Mutating a minibinder against a Tnt 1-94 polyprotein

The target is the retrovirus-related Pol polyprotein from transposon Tnt 1-94.

Target sequence: MEKLMSVVENPKGFIKLDRFDGTNFTRWRDKMIFLLSALNIYYVLDSALPAMHEPTVEDSDAVKEERKKREHDEPLCRGHILNTLADRLYEFYCNLKSPREIWTALQTAYLNEK

Starting binder sequence: ESIIDRVAEALFKLFLKIKKKLGLENEEGYRLGLVIALLVLAIFGDDDDGDEAFEIVFKFWLRVLEDYRRNQ

Modelled complex:
């Protein structure tokens, strides 16, 4: 039981995820999708995710909690993506602020394995 | 149907049985799927068979995600 809880709390340690060096993109991407899903942050990469509006005093508690979660998850997702890139790719992509921009750019560059 | 597909399907049927028996919904169902996926990787994901184990787990996980999304 304790090992099972440890696995759920630290999924990254149980996924053999090498840094992406420009090869085997589909394998890296699938492992990244699984890791981000296990961390419950894959949703921030959805291109259909609506932009958050400015906070108002009339926002419900549910809206406030959703905003707080997104403000935490977006930089976390970006960090996971960047920190699994080889150094030369990190330097190239670290200027993009949004995790969605980085994810889209990587897929555009590598999904068809040119 | 490949062996990988058959094992992923068997894992998904097991997931559904446990989820139904325990009355798990939404986030609890998601966590069950995650636990099953990570356990398979912990047992079978080492050495030469690691890529095959992950392919099974990822196919299974995609079905867990679809089930989760459909029940939102």
């Amino acid at each position: 039981m304790e090992k099972l809880m440890s696995v759920v709390e630290n999924p990254k340690g149980f996924i053999k995820l090498d840094r992406f060096d420009g090869t085997n993109f589909t394998r890296w991407r699938d492992k990244m999708i699984f890791l981000l899903s296990a961390l419950n942050i894959y949703y921030v990469l959805d291109s259909a995710l609506p932009a958050m509006h400015e906070p108002t005093v009339e926002d419900s508690d549910a809206v406030k909690e959703e905003r707080k979660k997104r403000e935490h998850d977006e930089p976390l997702c970006r960090g996971h993506i960047l920190n699994t890139l080889a150094d030369r790719l990190y330097e190239f992509y670290c200027n993009l602020k949004s995790p969605r921009e980085i994810w889209t750019a990587l897929q555009t560059a590598y999904l068809n394995e040119k | 149907e490949s062996i990988i597909d058959r094992v992923a399907e068997a894992l998904f049927k097991l997931f559904l049985k446990i989820k139904k028996k325990l009355g798990l919904e939404n986030e609890e169902g998601y966590r069950l799927g995650l636990v099953i996926a990570l356990l398979v990787l912990a047992i079978f994901g080492d050495d030469d068979d690691g890529d095959e184990a992950f392919e099974i787990v990822f196919k299974f996980w995609l079905r867990v995600l679809e089930d989760y999304r459909r029940n939102q």

All structures and changes in binding described here are computed predictions, and none has been checked by experiment.

Problem 1. How is binding affected by making L41I, G45W and F54W together in the binder?

Solution. It hardly changes in the prediction, so the starting design stays. Binder I41 keeps its contact with target F34 and adds F14. W45 also reaches target F14 but loses glycine's backbone hydrogen bond to K16, while W54 trades target D30 and K31 for F14 and I15. The binder shifts, and its gains and losses seem to cancel.

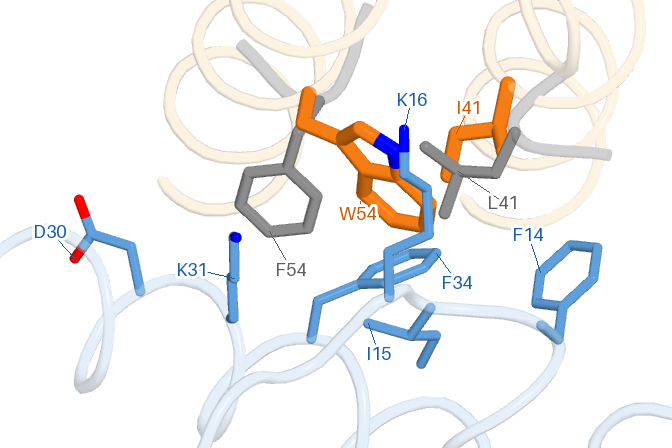
F54W and L41I near target F14, I15, D30, K31 and F34, with old side chains gray, new ones orange and target residues blue. In every panel, a dashed line is a polar contact in that particular model; the text counts only contacts that most of the models share.

Problem 2. Is the version with E27D, A37L and D46G a better binder than the starting design?

Solution. No, it is predicted to be far poorer, and it has no reliable bound structure. In the starting binder, E27 makes no lasting contact, D46 only grazes target K16, and A37 lies against target F34. Leucine may crowd that phenylalanine, though the trial cannot separate the three mutations.

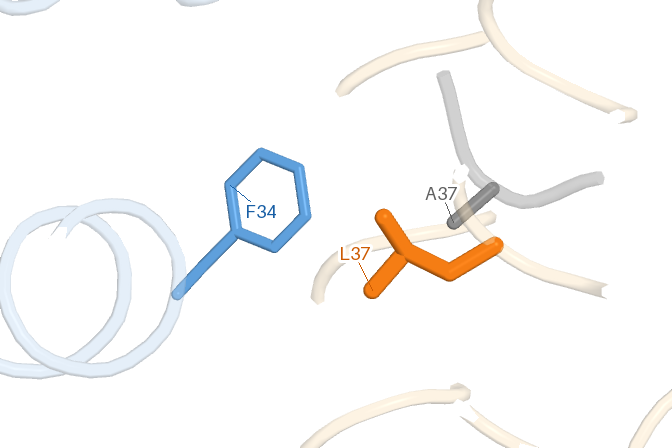
A37L beside target F34.

Problem 3. Does W61F improve complementarity with the target?

Solution. No, predicted binding is about the same, and tryptophan stays. Phenylalanine at this site in the binder's third helix still covers target F34 and S37 but cannot hydrogen-bond to the serine. Binder Y30 also loses its hydrogen bond to the S37 backbone. This suggests that the aromatic packing matters more than either bond.

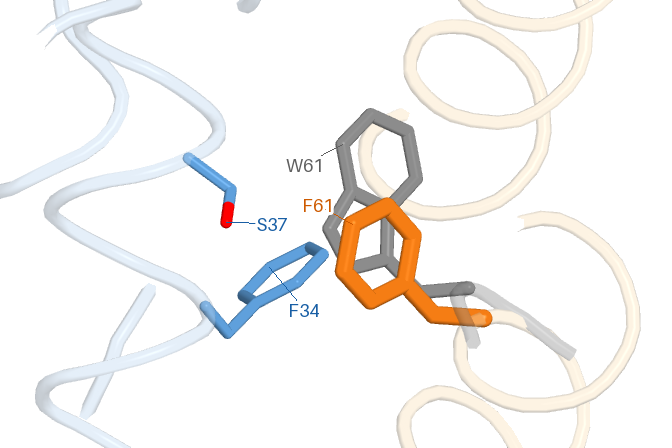
W61F beside target F34 and S37.

Problem 4. What change in predicted affinity results from L34M?

Solution. Predicted affinity rises, making this the best design so far. In the binder's second helix, methionine keeps leucine's contacts with target F34 and A38 and also reaches S37. Its longer, flexible chain may follow the target helix more closely. Elsewhere, binder A42 meets target K3 with a backbone hydrogen bond and binder D51 gains a salt bridge to K31, while binder V35 loses touch with target L4.

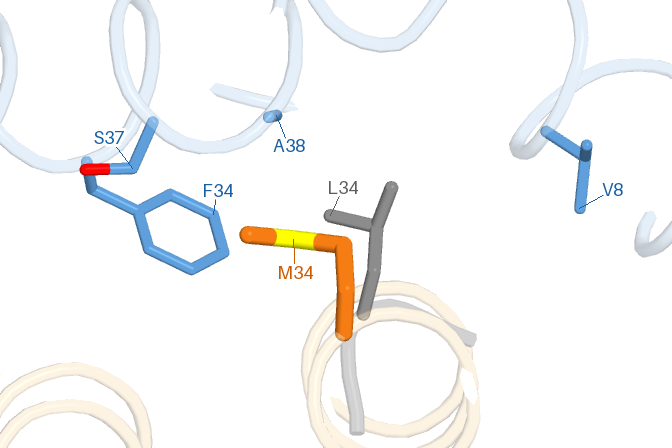
L34M among target V8, F34, S37 and A38.

Problem 5. Is it true that adding Y30E to the L34M design would impair recognition of the target?

Solution. True, predicted recognition is severely impaired, and the binder can no longer be placed with confidence. Binder Y30 hydrogen-bonds to the backbone of target S37, but trial 3 loses that bond at no clear cost. The likelier trouble is removing the ring or introducing a negative charge here.

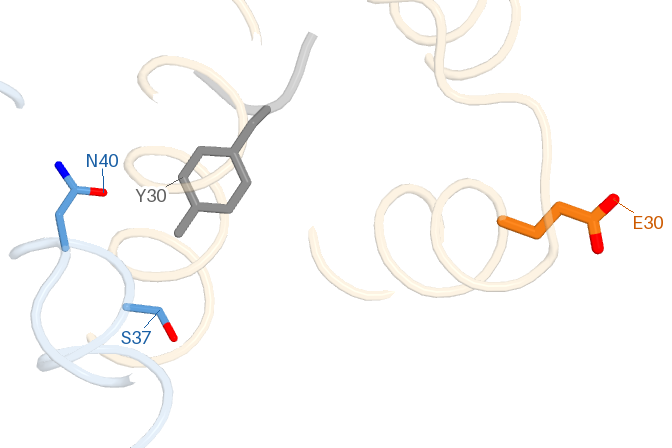
Y30E, laid onto the earlier design's pose, near target S37 and N40.

Problem 6. How is binding affected by Y30L, M34F and F54E?

Solution. Very negatively, according to the prediction, with no dependable complex. In the best design so far, binder F54 rests against target D30, K31 and F34. Glutamate would remove an aromatic surface and put an acid beside D30. That is a plausible cause, but the mutations at binder positions 30 and 34 may also contribute.

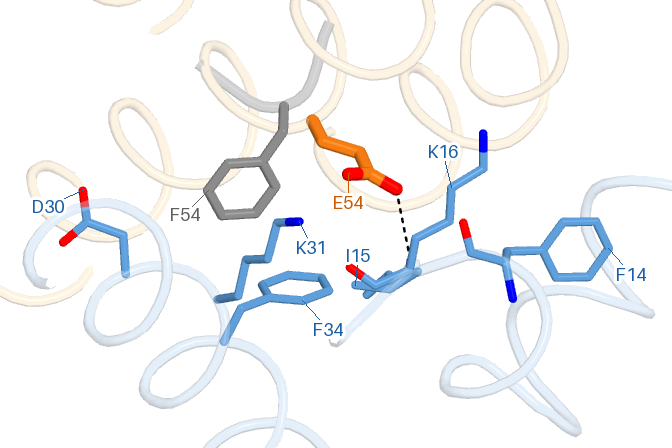
F54E with target F14, I15, K16, D30, K31 and F34.

Problem 7. Is the L38W version a better binder than the best design so far?

Solution. No, it is predicted to be much poorer, and its placement is uncertain. Binder L38, on the second helix, nestles among target V7, P11 and F34. Tryptophan is hydrophobic too, but it is probably too bulky for the space these residues leave.

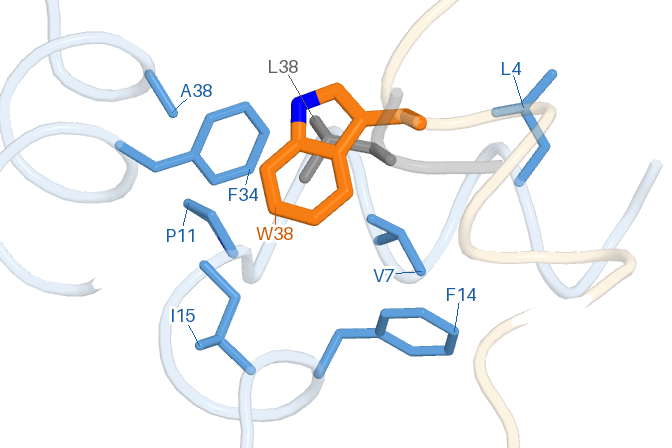
L38W among target L4, V7, P11, F14 and F34.

Problem 8. Does D51A improve complementarity at the interface?

Solution. No, modelled binding worsens sharply, leaving no trustworthy bound arrangement. From a binder loop, D51 forms salt bridges with target R27 and K31. Alanine can make neither, so pairing with this positive patch appears important, although aspartate may also help shape the loop.

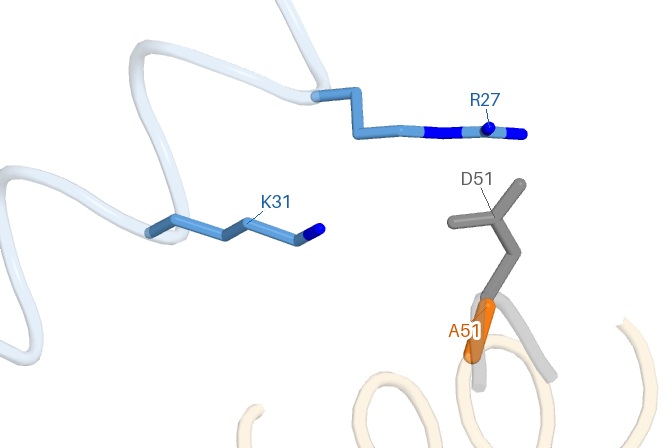
D51A beside target R27 and K31.

Problem 9. What happens to predicted affinity with L65E?

Solution. Predicted affinity rises, and L65E joins L34M in the best design so far. Neither leucine nor glutamate at this third-helix position keeps up any contact with the target. A backbone hydrogen bond appears elsewhere, between binder D47 and target K16, but the contacts offer no direct explanation for the gain.

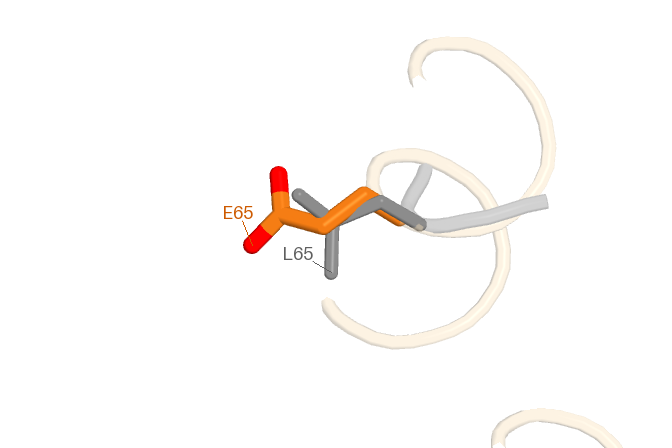
L65E, with no target residue close enough to be drawn.

Problem 10. W61S would impair recognition of the target: true or false?

Solution. True, recognition is predicted to suffer greatly, and no convincing complex emerges. Serine can form hydrogen bonds, but it is much too small to cover target F34 and S37 as binder W61 does. Since phenylalanine is tolerated in trial 3, the loss of a large ring is the likely cause.

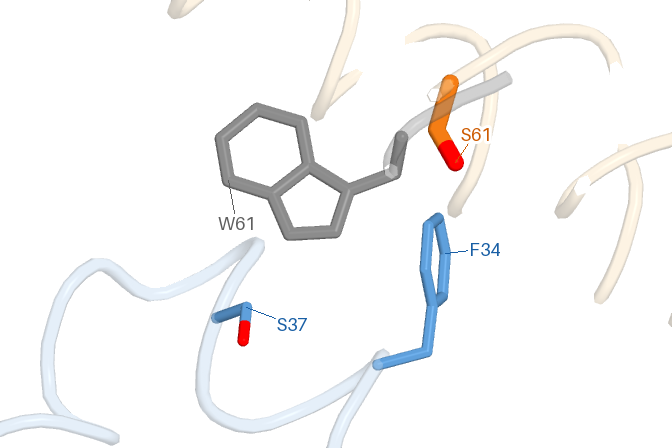
W61S beside target F34 and S37.

Problem 11. How do E1M, K19R and W61F together affect binding?

Solution. Negatively, in the prediction, so none is kept. Binder positions 1 and 19 have no stable target contact before or after. F61 still meets target F34 and S37, without tryptophan's hydrogen bond. W61F alone is about neutral in the starting design, so the decline could reflect either its companions or the changed background.

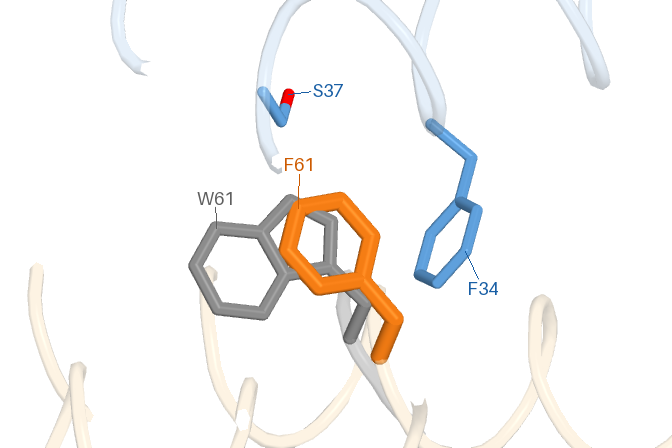
W61F with target F34 and S37.

Problem 12. Does the version with L41S, A42Q and W61Y bind better than the best design so far?

Solution. No, it is expected to bind far worse, and its position on the target is unresolved. Serine would remove the hydrophobic contact of binder L41 with target F34, and glutamine may not fit where A42 approaches target K3. Tyrosine keeps a ring at binder position 61, but its own effect cannot be isolated.

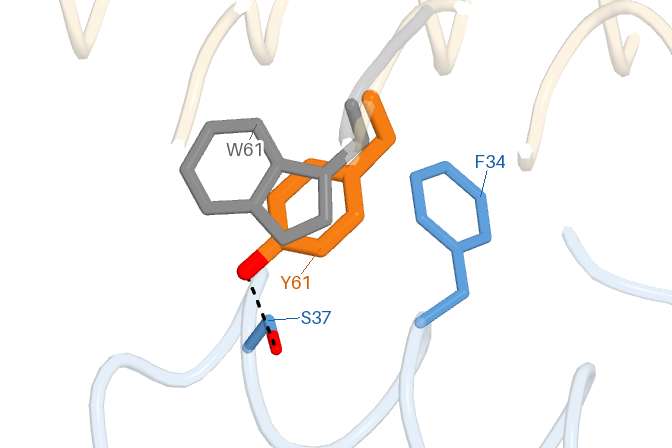
W61Y beside target F34 and S37.

Problem 13. Do G50W, D51E and F58K improve the fit to the target?

Solution. No, computed binding is much worse, with no reliable structure to inspect. Binder F58 lies across target D30, I33 and F34, a largely nonpolar site that probably suits lysine poorly despite the aspartate. In the binder loop, E51 keeps the charge but lengthens the side chain, and W50 replaces a flexible glycine that only brushes target K16. Any of these could contribute.

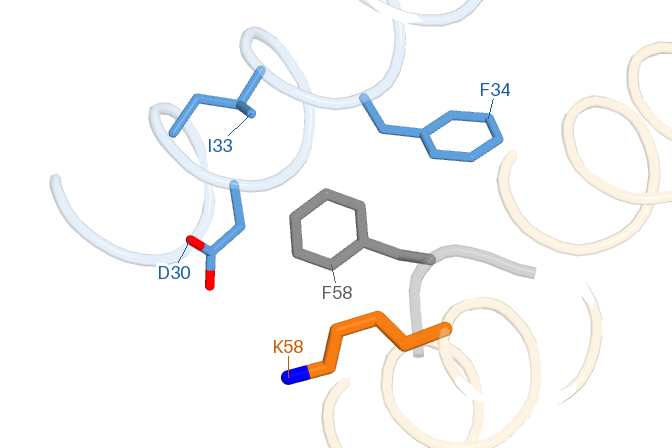
F58K beside target D30, I33 and F34.

Problem 14. How does predicted affinity respond to M34H, A42W and W61Q?

Solution. Predicted affinity falls steeply, and the binding mode becomes uncertain. Binder M34 and W61 both touch target F34 and S37, and both give way to more polar residues. Tryptophan also adds bulk where binder A42 meets target K3. Lost hydrophobic packing and crowding are both reasonable explanations.

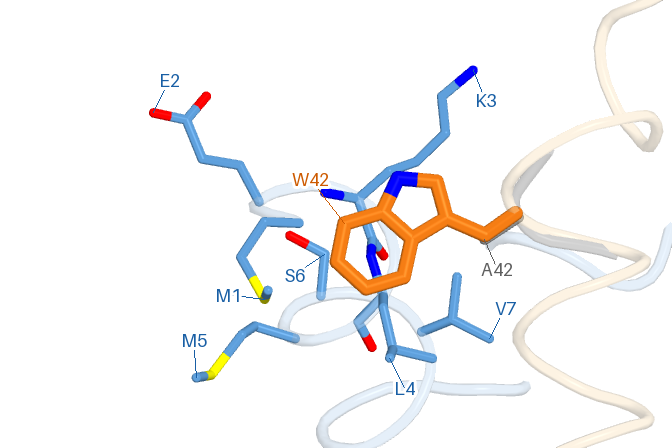
A42W, laid onto the earlier design's pose, beside target M1 through V7.

Problem 15. Is it true that V7K, G50D and E55D in the binder would impair recognition?

Solution. Not true; predicted recognition improves, and all three are carried forward with L34M and L65E. Binder D55 forms a salt bridge with target R27, whereas E55 has no regular partner. Binder D50 lightly touches the same arginine, K7 stays off the interface, and D47 loses its backbone hydrogen bond to target K16. More negative charge around R27 plausibly helps, but no single mutation can take the credit.

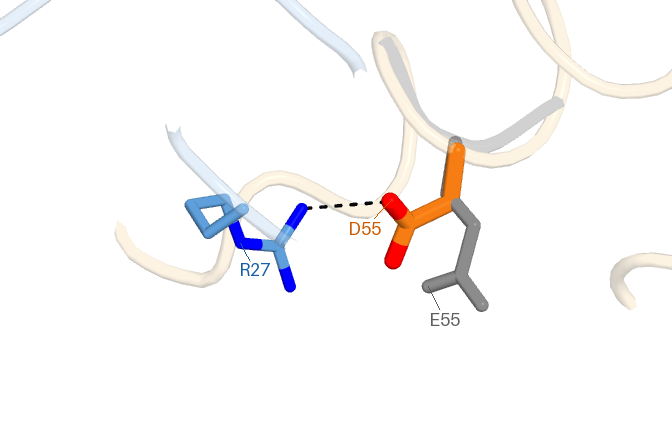
E55D beside target R27.

Problem 16. Does V57A improve complementarity with the target?

Solution. No, predicted binding worsens, so valine stays. On the binder's third helix, V57 presses against target F34, which alanine scarcely reaches. Binder L41 also leaves F34 for target F14 and I15, and D51 loses its salt bridge to target K31. Valine's branched side chain seems to help complete the packing around the phenylalanine.

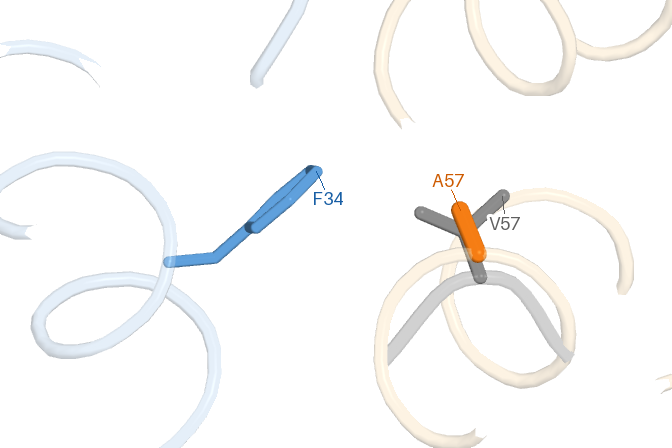
V57A beside target F34.

Problem 17. Is the D46E version a better binder than the best design so far?

Solution. No, the two are predicted to be on par, and aspartate stays. Binder D46 only skims target K16 from its loop, and glutamate makes no persistent contact, so little appears to be at stake. Binder D48 gains a backbone hydrogen bond to K16 without evident benefit.

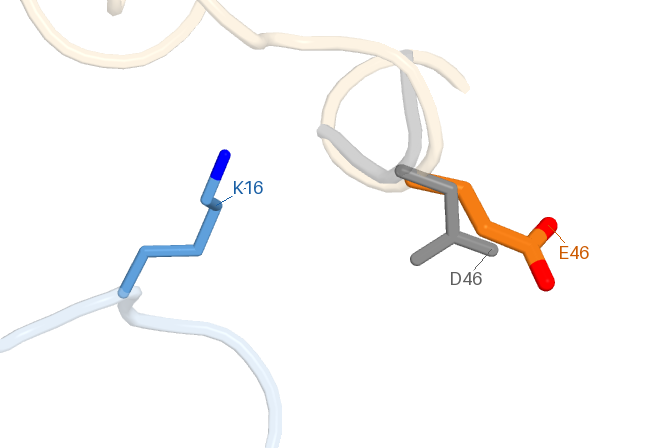
D46E near target K16.

The best design overall carries V7K, L34M, G50D, E55D and L65E. It is predicted to bind far better than the starting design, and its interface is modelled with confidence.

Final binder sequence: ESIIDRKAEALFKLFLKIKKKLGLENEEGYRLGMVIALLVLAIFGDDDDDDEAFDIVFKFWLRVEEDYRRNQ

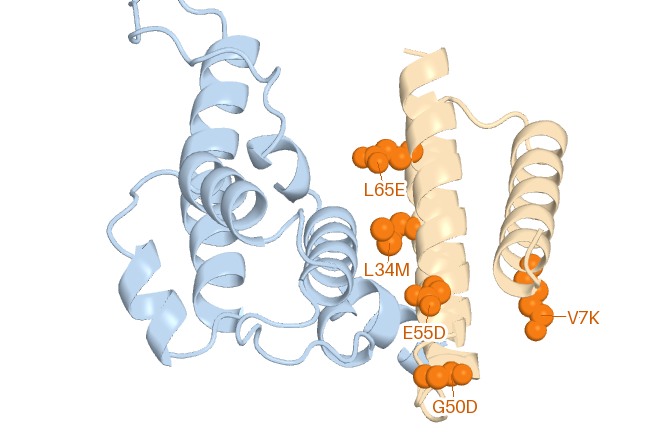
The final complex, with the target pale blue, the binder pale orange and side chains that differ from the start as orange spheres.

The predictions favor a binder that surrounds target F34 with hydrophobic side chains: M34, A37, L38 and L41 from the second helix, and F54, V57, F58 and W61 from the third. Size appears to matter. Methionine is preferred to leucine at binder position 34, leucine to tryptophan at 38, valine to alanine at 57, and a large aromatic ring to serine at 61. Beside this core, the predictions favor acidic residues facing target R27 and K31, with the clearest evidence for binder D51 and likely support from D55.

They disfavor removing the charge at binder position 51, replacing Y30 with glutamate, or shrinking the side chains at 57 and 61. Charged or polar residues at 34, 41, 54 and 58 and extra bulk at 37 and 42 also look risky, though these are tested only in combination with other mutations.